The target was a DNA-binding protein from the Telluria group: MNANTDSNTITTLAKLVDCFDEEGFAKLAGVKLSTLDAWRKRGKGPEYVLLGCNYLYPIAGVQRHLSGLVRARSSSGPKRVLL

The starting binder was a nanobody: QVQLQESGGGLVQAGGSLRLSCAASGTISSIVFMGWYRQAPGKERELVAGIFSDGVINYADSVKSRFTISRDNAKNTVYLQMNSLKPEDTAVYYCAALRRGDSWTMYWGQGTQVTVSS

The two are predicted to dock like this:
Amino acid sequence: MNANTDSNTITTLAKLVDCFDEEGFAKLAGVKLSTLDAWRKRGKGPEYVLLGCNYLYPIAGVQRHLSGLVRARSSSGPKRVLL
Amino acid sequence: QVQLQESGGGLVQAGGSLRLSCAASGTISSIVFMGWYRQAPGKERELVAGIFSDGVINYADSVKSRFTISRDNAKNTVYLQMNSLKPEDTAVYYCAALRRGDSWTMYWGQGTQVTVSS
Repeated sequence: MNANTDSNTITTLAKLVDCFDEEGFAKLAGVKLSTLDAWRKRGKGPEYVLLGCNYLYPIAGVQRHLSGLVRARSSSGPKRVLL
Repeated sequence: QVQLQESGGGLVQAGGSLRLSCAASGTISSIVFMGWYRQAPGKERELVAGIFSDGVINYADSVKSRFTISRDNAKNTVYLQMNSLKPEDTAVYYCAALRRGDSWTMYWGQGTQVTVSS
């Protein structure tokens, strides 16, 4: 980030304060980053947000995914938020 | 640094019960998740049960209804009550804690052997 991070970036970071990054979720799940990439491409795994080049996983979404809660998966895959 | 101290493993007959304990110490204020993983010979380590700092609990499908995870916040200790044990539950059980700092760090206990004889 440059020193002049705009207010939109700050607001987005505040909204995402309760997220894993890829490394955090990979450690929790016991999988490689390449596995996470494969899951995203196939519409599997927990919800994520793409912030620039970084995938962030809201902790609440990870919790729902690990609980095995039955919900219809979107045919378009996990939701994305453009920043 | 986080230190994890496990106890409670051992040998038990199928159908029996064991209770594992894991006490956390050190820089524990940023722990987001604590749980139990297991590794059987020749297999990968797998998540068995865990509890998030907000109290949300997750179980592997293979142990649901037989295992119960709980936490004593005053002692920073998690427990795994393992009932109706099967030979397939035989593994080294590891306590783990996932801490949020400058980066995410997973801390591991030394492991405790659980052996279920038929």

The site was mostly helical, with a hydrophobic patch of target F20, L28, I59 and L66 bordered by polar residues such as T11, K15, D21, K27 and Q63. All structures and effects on binding here were computed, so they are plausible guesses rather than measurements. Numbering is sequential along each chain, and every mutation was in the binder.

## L98→I

In CDR3, L98 rested against target F20 and L28. With isoleucine, predicted affinity was far lower than at the start, and no reliable pose emerged. Since the two residues are equal in size, branching nearer the backbone probably spoiled the fit.

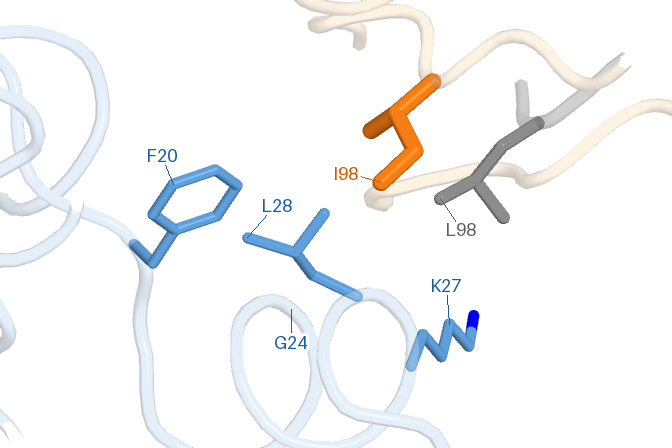
L98→I, with the old side chain gray, the new one orange, and target F20, G24, K27 and L28 blue. Here and below, any dashes link polar atoms that lie close in one sampled model; the text goes by what most predictions agree on, which may be fewer bonds.

## D54→T/V56→H/Y59→M/L98→E

D54 hydrogen-bonded to target Q63, V56 leaned on the same glutamine, Y59 had no consistent partner, and L98 met target F20 and L28. Predicted affinity fell steeply. The mutant could not be placed with confidence; burying a charge at 98 was one plausible cause.

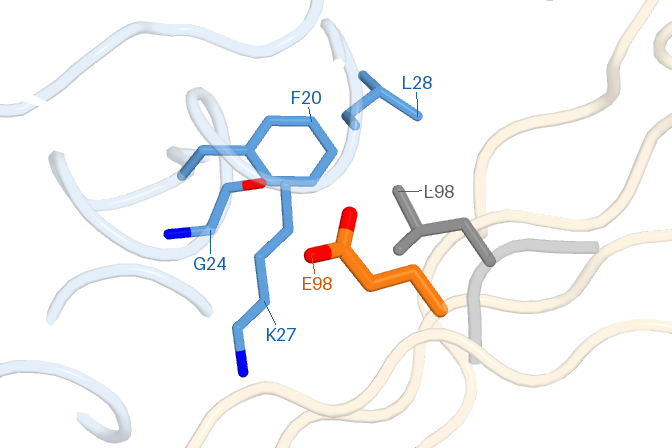
L98→E beside target F20, G24, K27 and L28.

## F52→A/D54→N

In CDR2, F52 spanned the hydrophobic patch and reached target Q63, the partner of D54. This mutant had much lower predicted affinity and no dependable pose. Alanine presumably left empty the space the ring had filled.

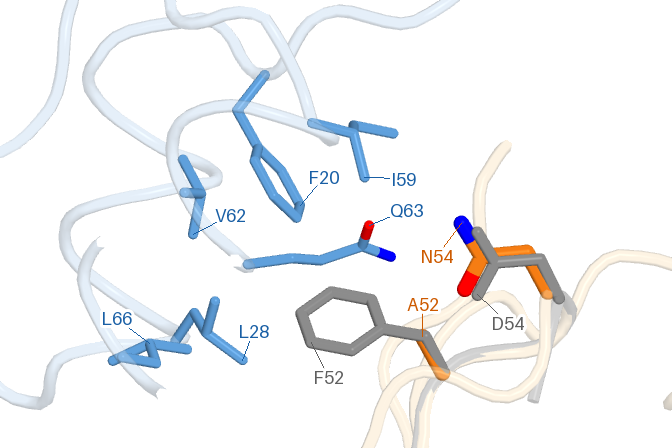
F52→A/D54→N laid onto the earlier pose, with target F20, L28, I59, Q63 and L66.

## W104→I/M106→Q

W104 covered target F20 and G24 and hydrogen-bonded to D21 and, through its own backbone, K27. Binder M106 lay against that lysine. Replacing both sent predicted affinity far lower and left the pose unresolved. Losing the broad aromatic face may have mattered most, though neither mutation was tried alone.

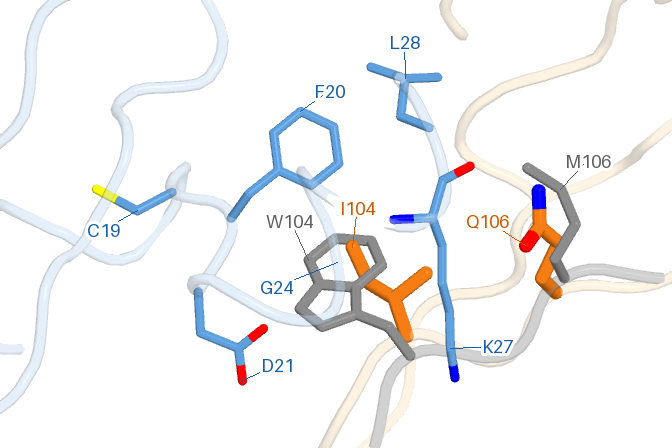
W104→I/M106→Q laid onto the earlier pose, with target F20, D21, G24 and K27.

## N58→V/Y59→L/G101→L/D102→H

N58 touched target L66 and hydrogen-bonded to S67 and the backbone of Q63; the other three had no regular contacts. Predicted affinity was higher, and this became the working design.

V58 gave up the hydrogen bonds but stayed against target L66, a natural partner for valine. L59 grazed target L66 and V70, while L101 and H102 brushed the helix around target T11. Binder R100 and W104 also settled onto T11, and L98 exchanged target F20 for K27. F52 lost target I59, and W104 its backbone bond. Wider CDR3 packing may have outweighed the losses, but no single mutation could be credited.

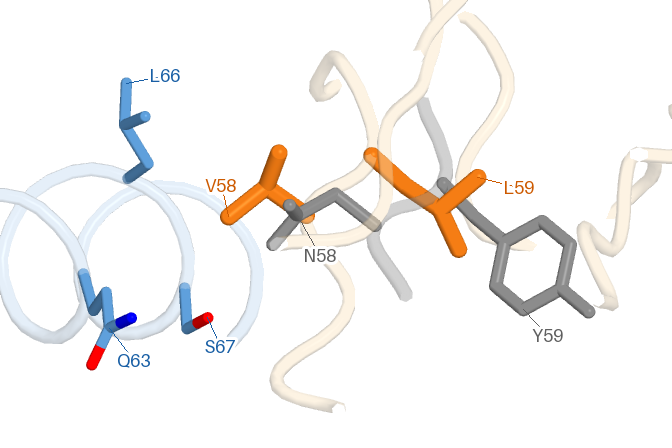
N58→V/Y59→L near target Q63, L66 and S67.

## I57→L

I57 in CDR2 only skimmed target S67. Predicted affinity was essentially unchanged, so isoleucine stayed. Leucine skimmed the same serine, suggesting little sensitivity to shape here, although R100 lost its packing on target T11.

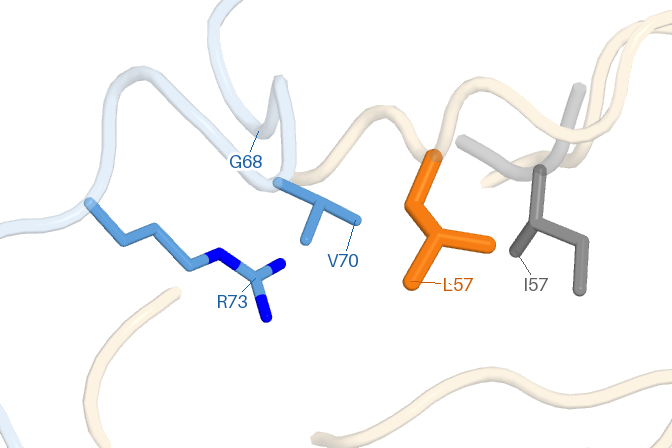
I57→L with target G68, V70 and R73.

## F33→G/L59→I/L101→I/S103→D

F33 in CDR1 sat on target L28. L59 lightly touched target L66 and V70, as L101 and S103 did target T11. The result was far lower predicted affinity, without a credible pose. Glycine at 33 likely removed useful packing and loosened the backbone, though the other mutations may have contributed.

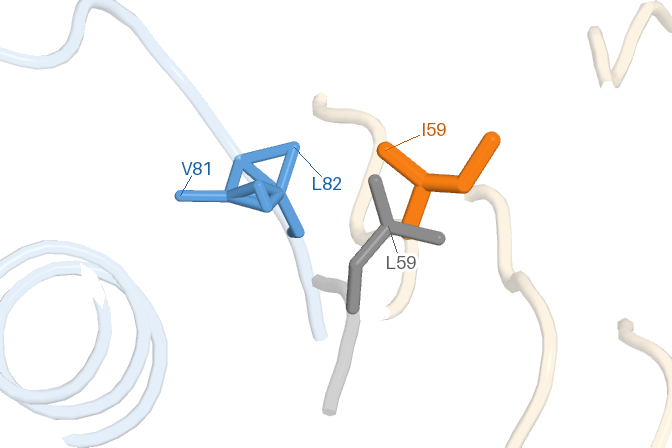
L59→I with target V81 and L82.

## V32→E

V32 in CDR1 made no lasting contact with the target. Glutamate raised predicted affinity and was carried forward. It just reached target K15 and I59, while R100 gained a hydrogen bond to the backbone of target T11 and M106 eased off target K27. Attraction to the positive K15 was a reasonable explanation, although no salt bridge appeared.

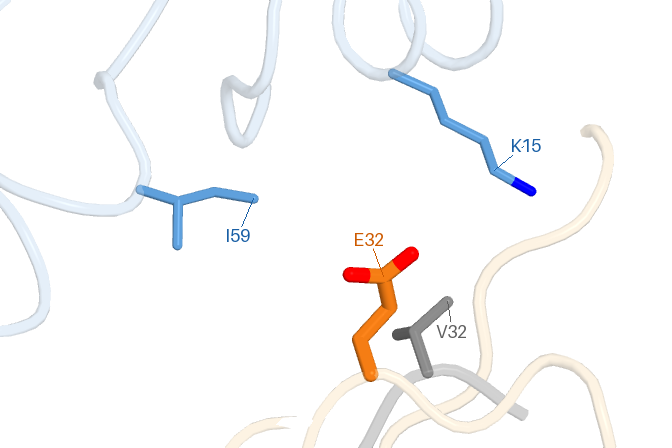
V32→E near target K15 and I59.

## L59→Y/W104→F

L59 grazed target L66 and S67, while W104 by now lay across target T11, F20, D21, E23, G24 and K27. Predicted affinity held about level, and the working design stood. Y59 remained peripheral. F104 lost the hydrogen bond to target D21 but kept much of the packing and made a backbone bond to K27, suggesting that an aromatic ring mattered more than the indole NH.

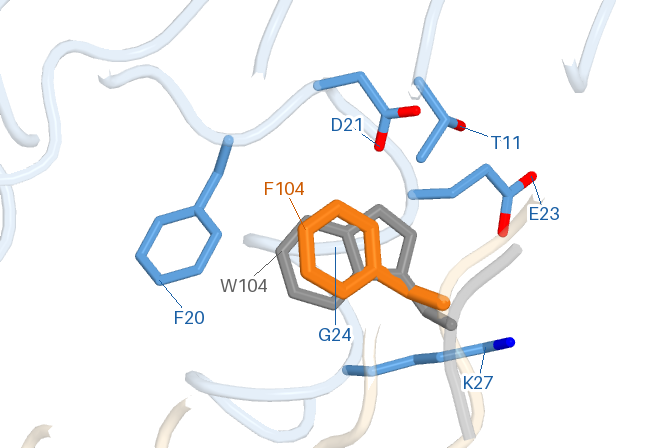
W104→F among target T11, F20, D21, E23, G24 and K27.

## E32→D/F52→I/I57→L/L59→I

F52 pressed against target F20, L28, Q63 and L66; E32 and L59 made only glancing contacts, and I57 no steady one. Predicted affinity dropped sharply. The pose shifted, forming salt bridges from D32 to target K15 and from D61 to target R71, plus new backbone hydrogen bonds. However, I52 reached only target F20 and I59, and D54 lost its bond to target Q63. The polar gains apparently could not replace the original fit.

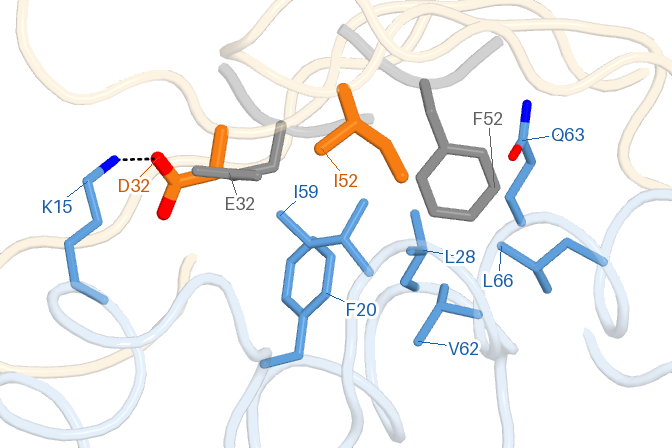
F52→I/E32→D with target K15, F20, L28, I59 and Q63.

## F33→L/S53→R

F33 contacted target L28, and S53 had no stable partner. Predicted affinity came out higher, making this the working design. L33 kept the contact, R53 found no steady partner either, and F52 traded target L66 for I59. The smaller leucine may have let that ring reseat, but the contacts did not clearly explain the gain or show which mutation supplied it.

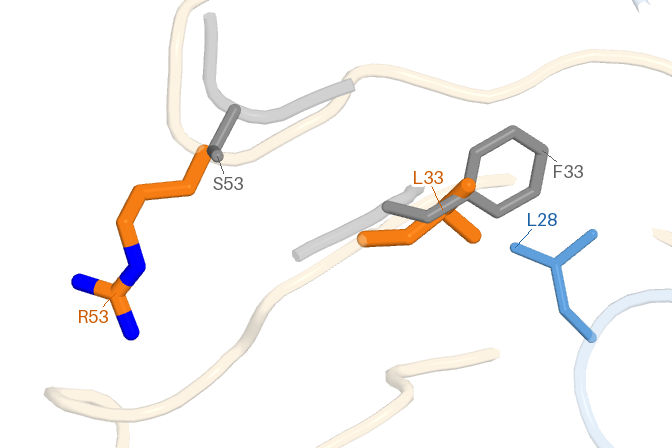
F33→L/S53→R with target L28.

## D54→H/H102→S

D54 held its hydrogen bond to target Q63, and H102 rested on target N8. Together the mutations gave much lower predicted affinity and an uncertain pose. Histidine may have been too bulky at 54, or serine too short at 102.

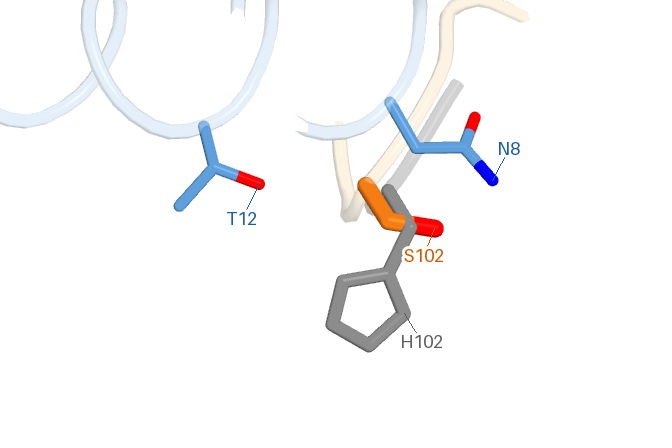
H102→S near target N8 and T12.

## E32→G/F52→V/L98→E/R100→V

E32 brushed target I59, F52 occupied the hydrophobic patch, and L98 met target K27 and L28. R100 lay along target T11 and K15, hydrogen-bonding to the backbones of T11 and C19. Predicted affinity plunged, and no convincing complex formed. Disturbing several central contacts at once probably accounted for it.

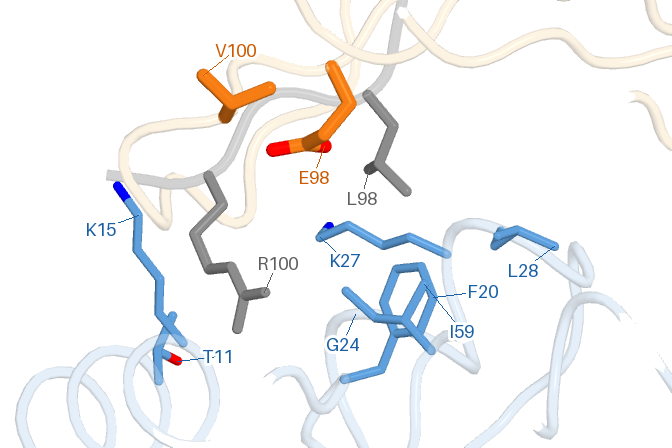
R100→V/L98→E laid onto the earlier pose, with target T11, K15, F20, K27 and L28.

## I57→L/L59→I/R100→Q/M106→F

R100 bonded to the target backbone, whereas I57, L59 and M106 only skimmed the surface. Predicted affinity was far lower, with no trustworthy pose. Glutamine lacks arginine's reach and charge, making it a likely cause, though the changes at 59 and 106 could not be excluded.

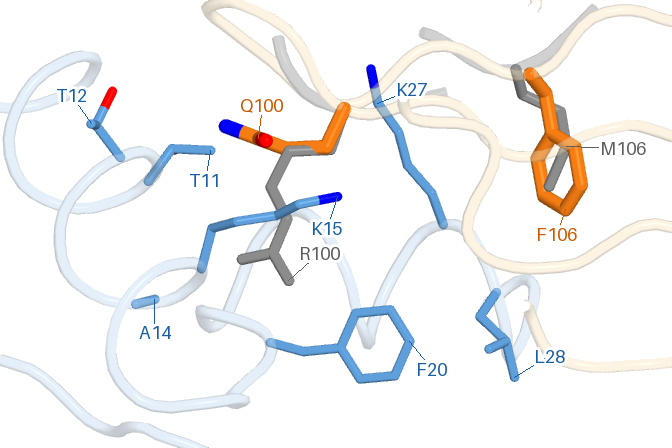
R100→Q/M106→F with target T11, K15, K27 and L28.

## D54→N/R100→F/L101→I/S103→T

D54 bonded to target Q63 and R100 to the backbones of target T11 and C19, with L101 and S103 just touching T11. This mutant's predicted affinity was lower. N54 kept its bond, and F100 still lay on target T11 and K15 but could not donate arginine's hydrogen bonds. That loss, along with the vanished bond from W104 to target D21, plausibly explained the decline.

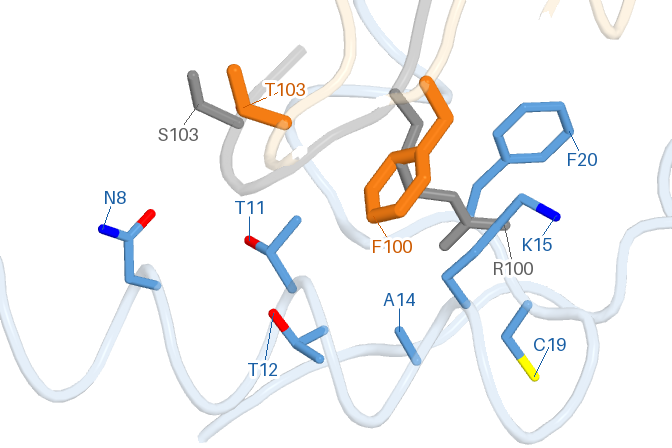
R100→F/S103→T with target N8, T11, K15 and C19.

## L33→G/F52→G/L59→A/M106→F

L33 and F52 shared target L28, with F52 also covering target F20, I59 and Q63; L59 and M106 were marginal. A large fall in predicted affinity followed, and the pose was undetermined. Two glycines presumably left the hydrophobic patch largely uncovered.

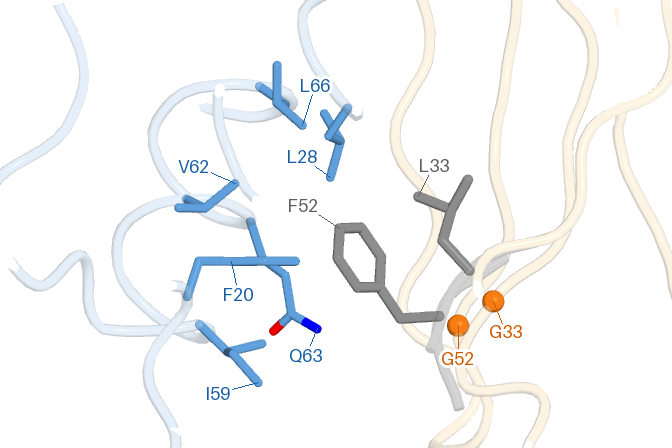
F52→G/L33→G laid onto the earlier pose, with target F20, L28, I59 and Q63.

## I28→T/E32→V/D54→N/H102→Y

Binder I28 had no regular contact, E32 grazed target I59, D54 bonded to target Q63, and H102 sat on target N8. Predicted affinity ended up far lower. T28 and V32 had no steady partners, and N54 and Y102 made only faint contacts. F52 also lost target L28, and R100 its bond to target T11, so several small losses may have added up.

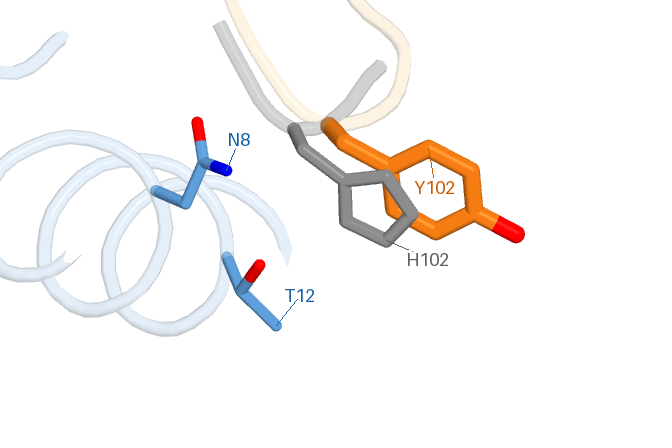
H102→Y near target N8 and T12.

## The final design and the target's preferences

The best design carried V32→E/F33→L/S53→R/N58→V/Y59→L/G101→L/D102→H. Its predicted affinity was far higher than at the start, although its interface was modelled with only moderate confidence.

Its sequence was: QVQLQESGGGLVQAGGSLRLSCAASGTISSIELMGWYRQAPGKERELVAGIFRDGVIVLADSVKSRFTISRDNAKNTVYLQMNSLKPEDTAVYYCAALRRLHSWTMYWGQGTQVTVSS

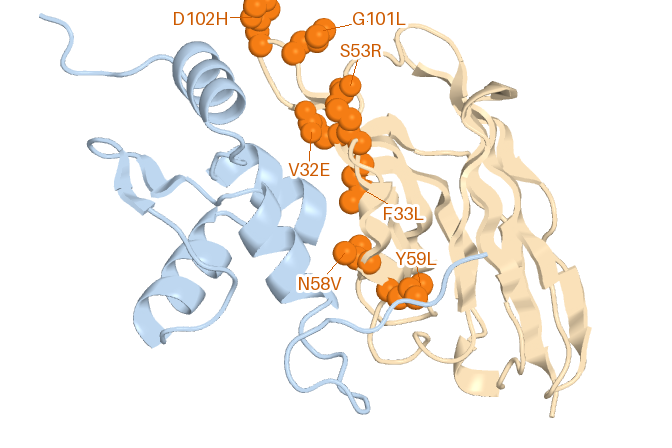
The final complex, with the target pale blue, the binder pale orange, and side chains that differ from the start as orange spheres.

The predictions favored covering the target's hydrophobic patch with phenylalanine at binder position 52, leucines at 33 and 98, and an aromatic ring at 104, with V58 against target L66. Around that core they favored R100 bonding to the target backbone, D54 bonding to target Q63, H102 on target N8, and glutamate at 32. Framework Y37 bonded to the backbone of target L28 but was never varied.

Most of these preferences were inferred from combined mutations. On that evidence, the predictions argued against shrinking 52, glycine at 33, isoleucine or glutamate at 98, losing the ring at 104, and replacing D54 or R100.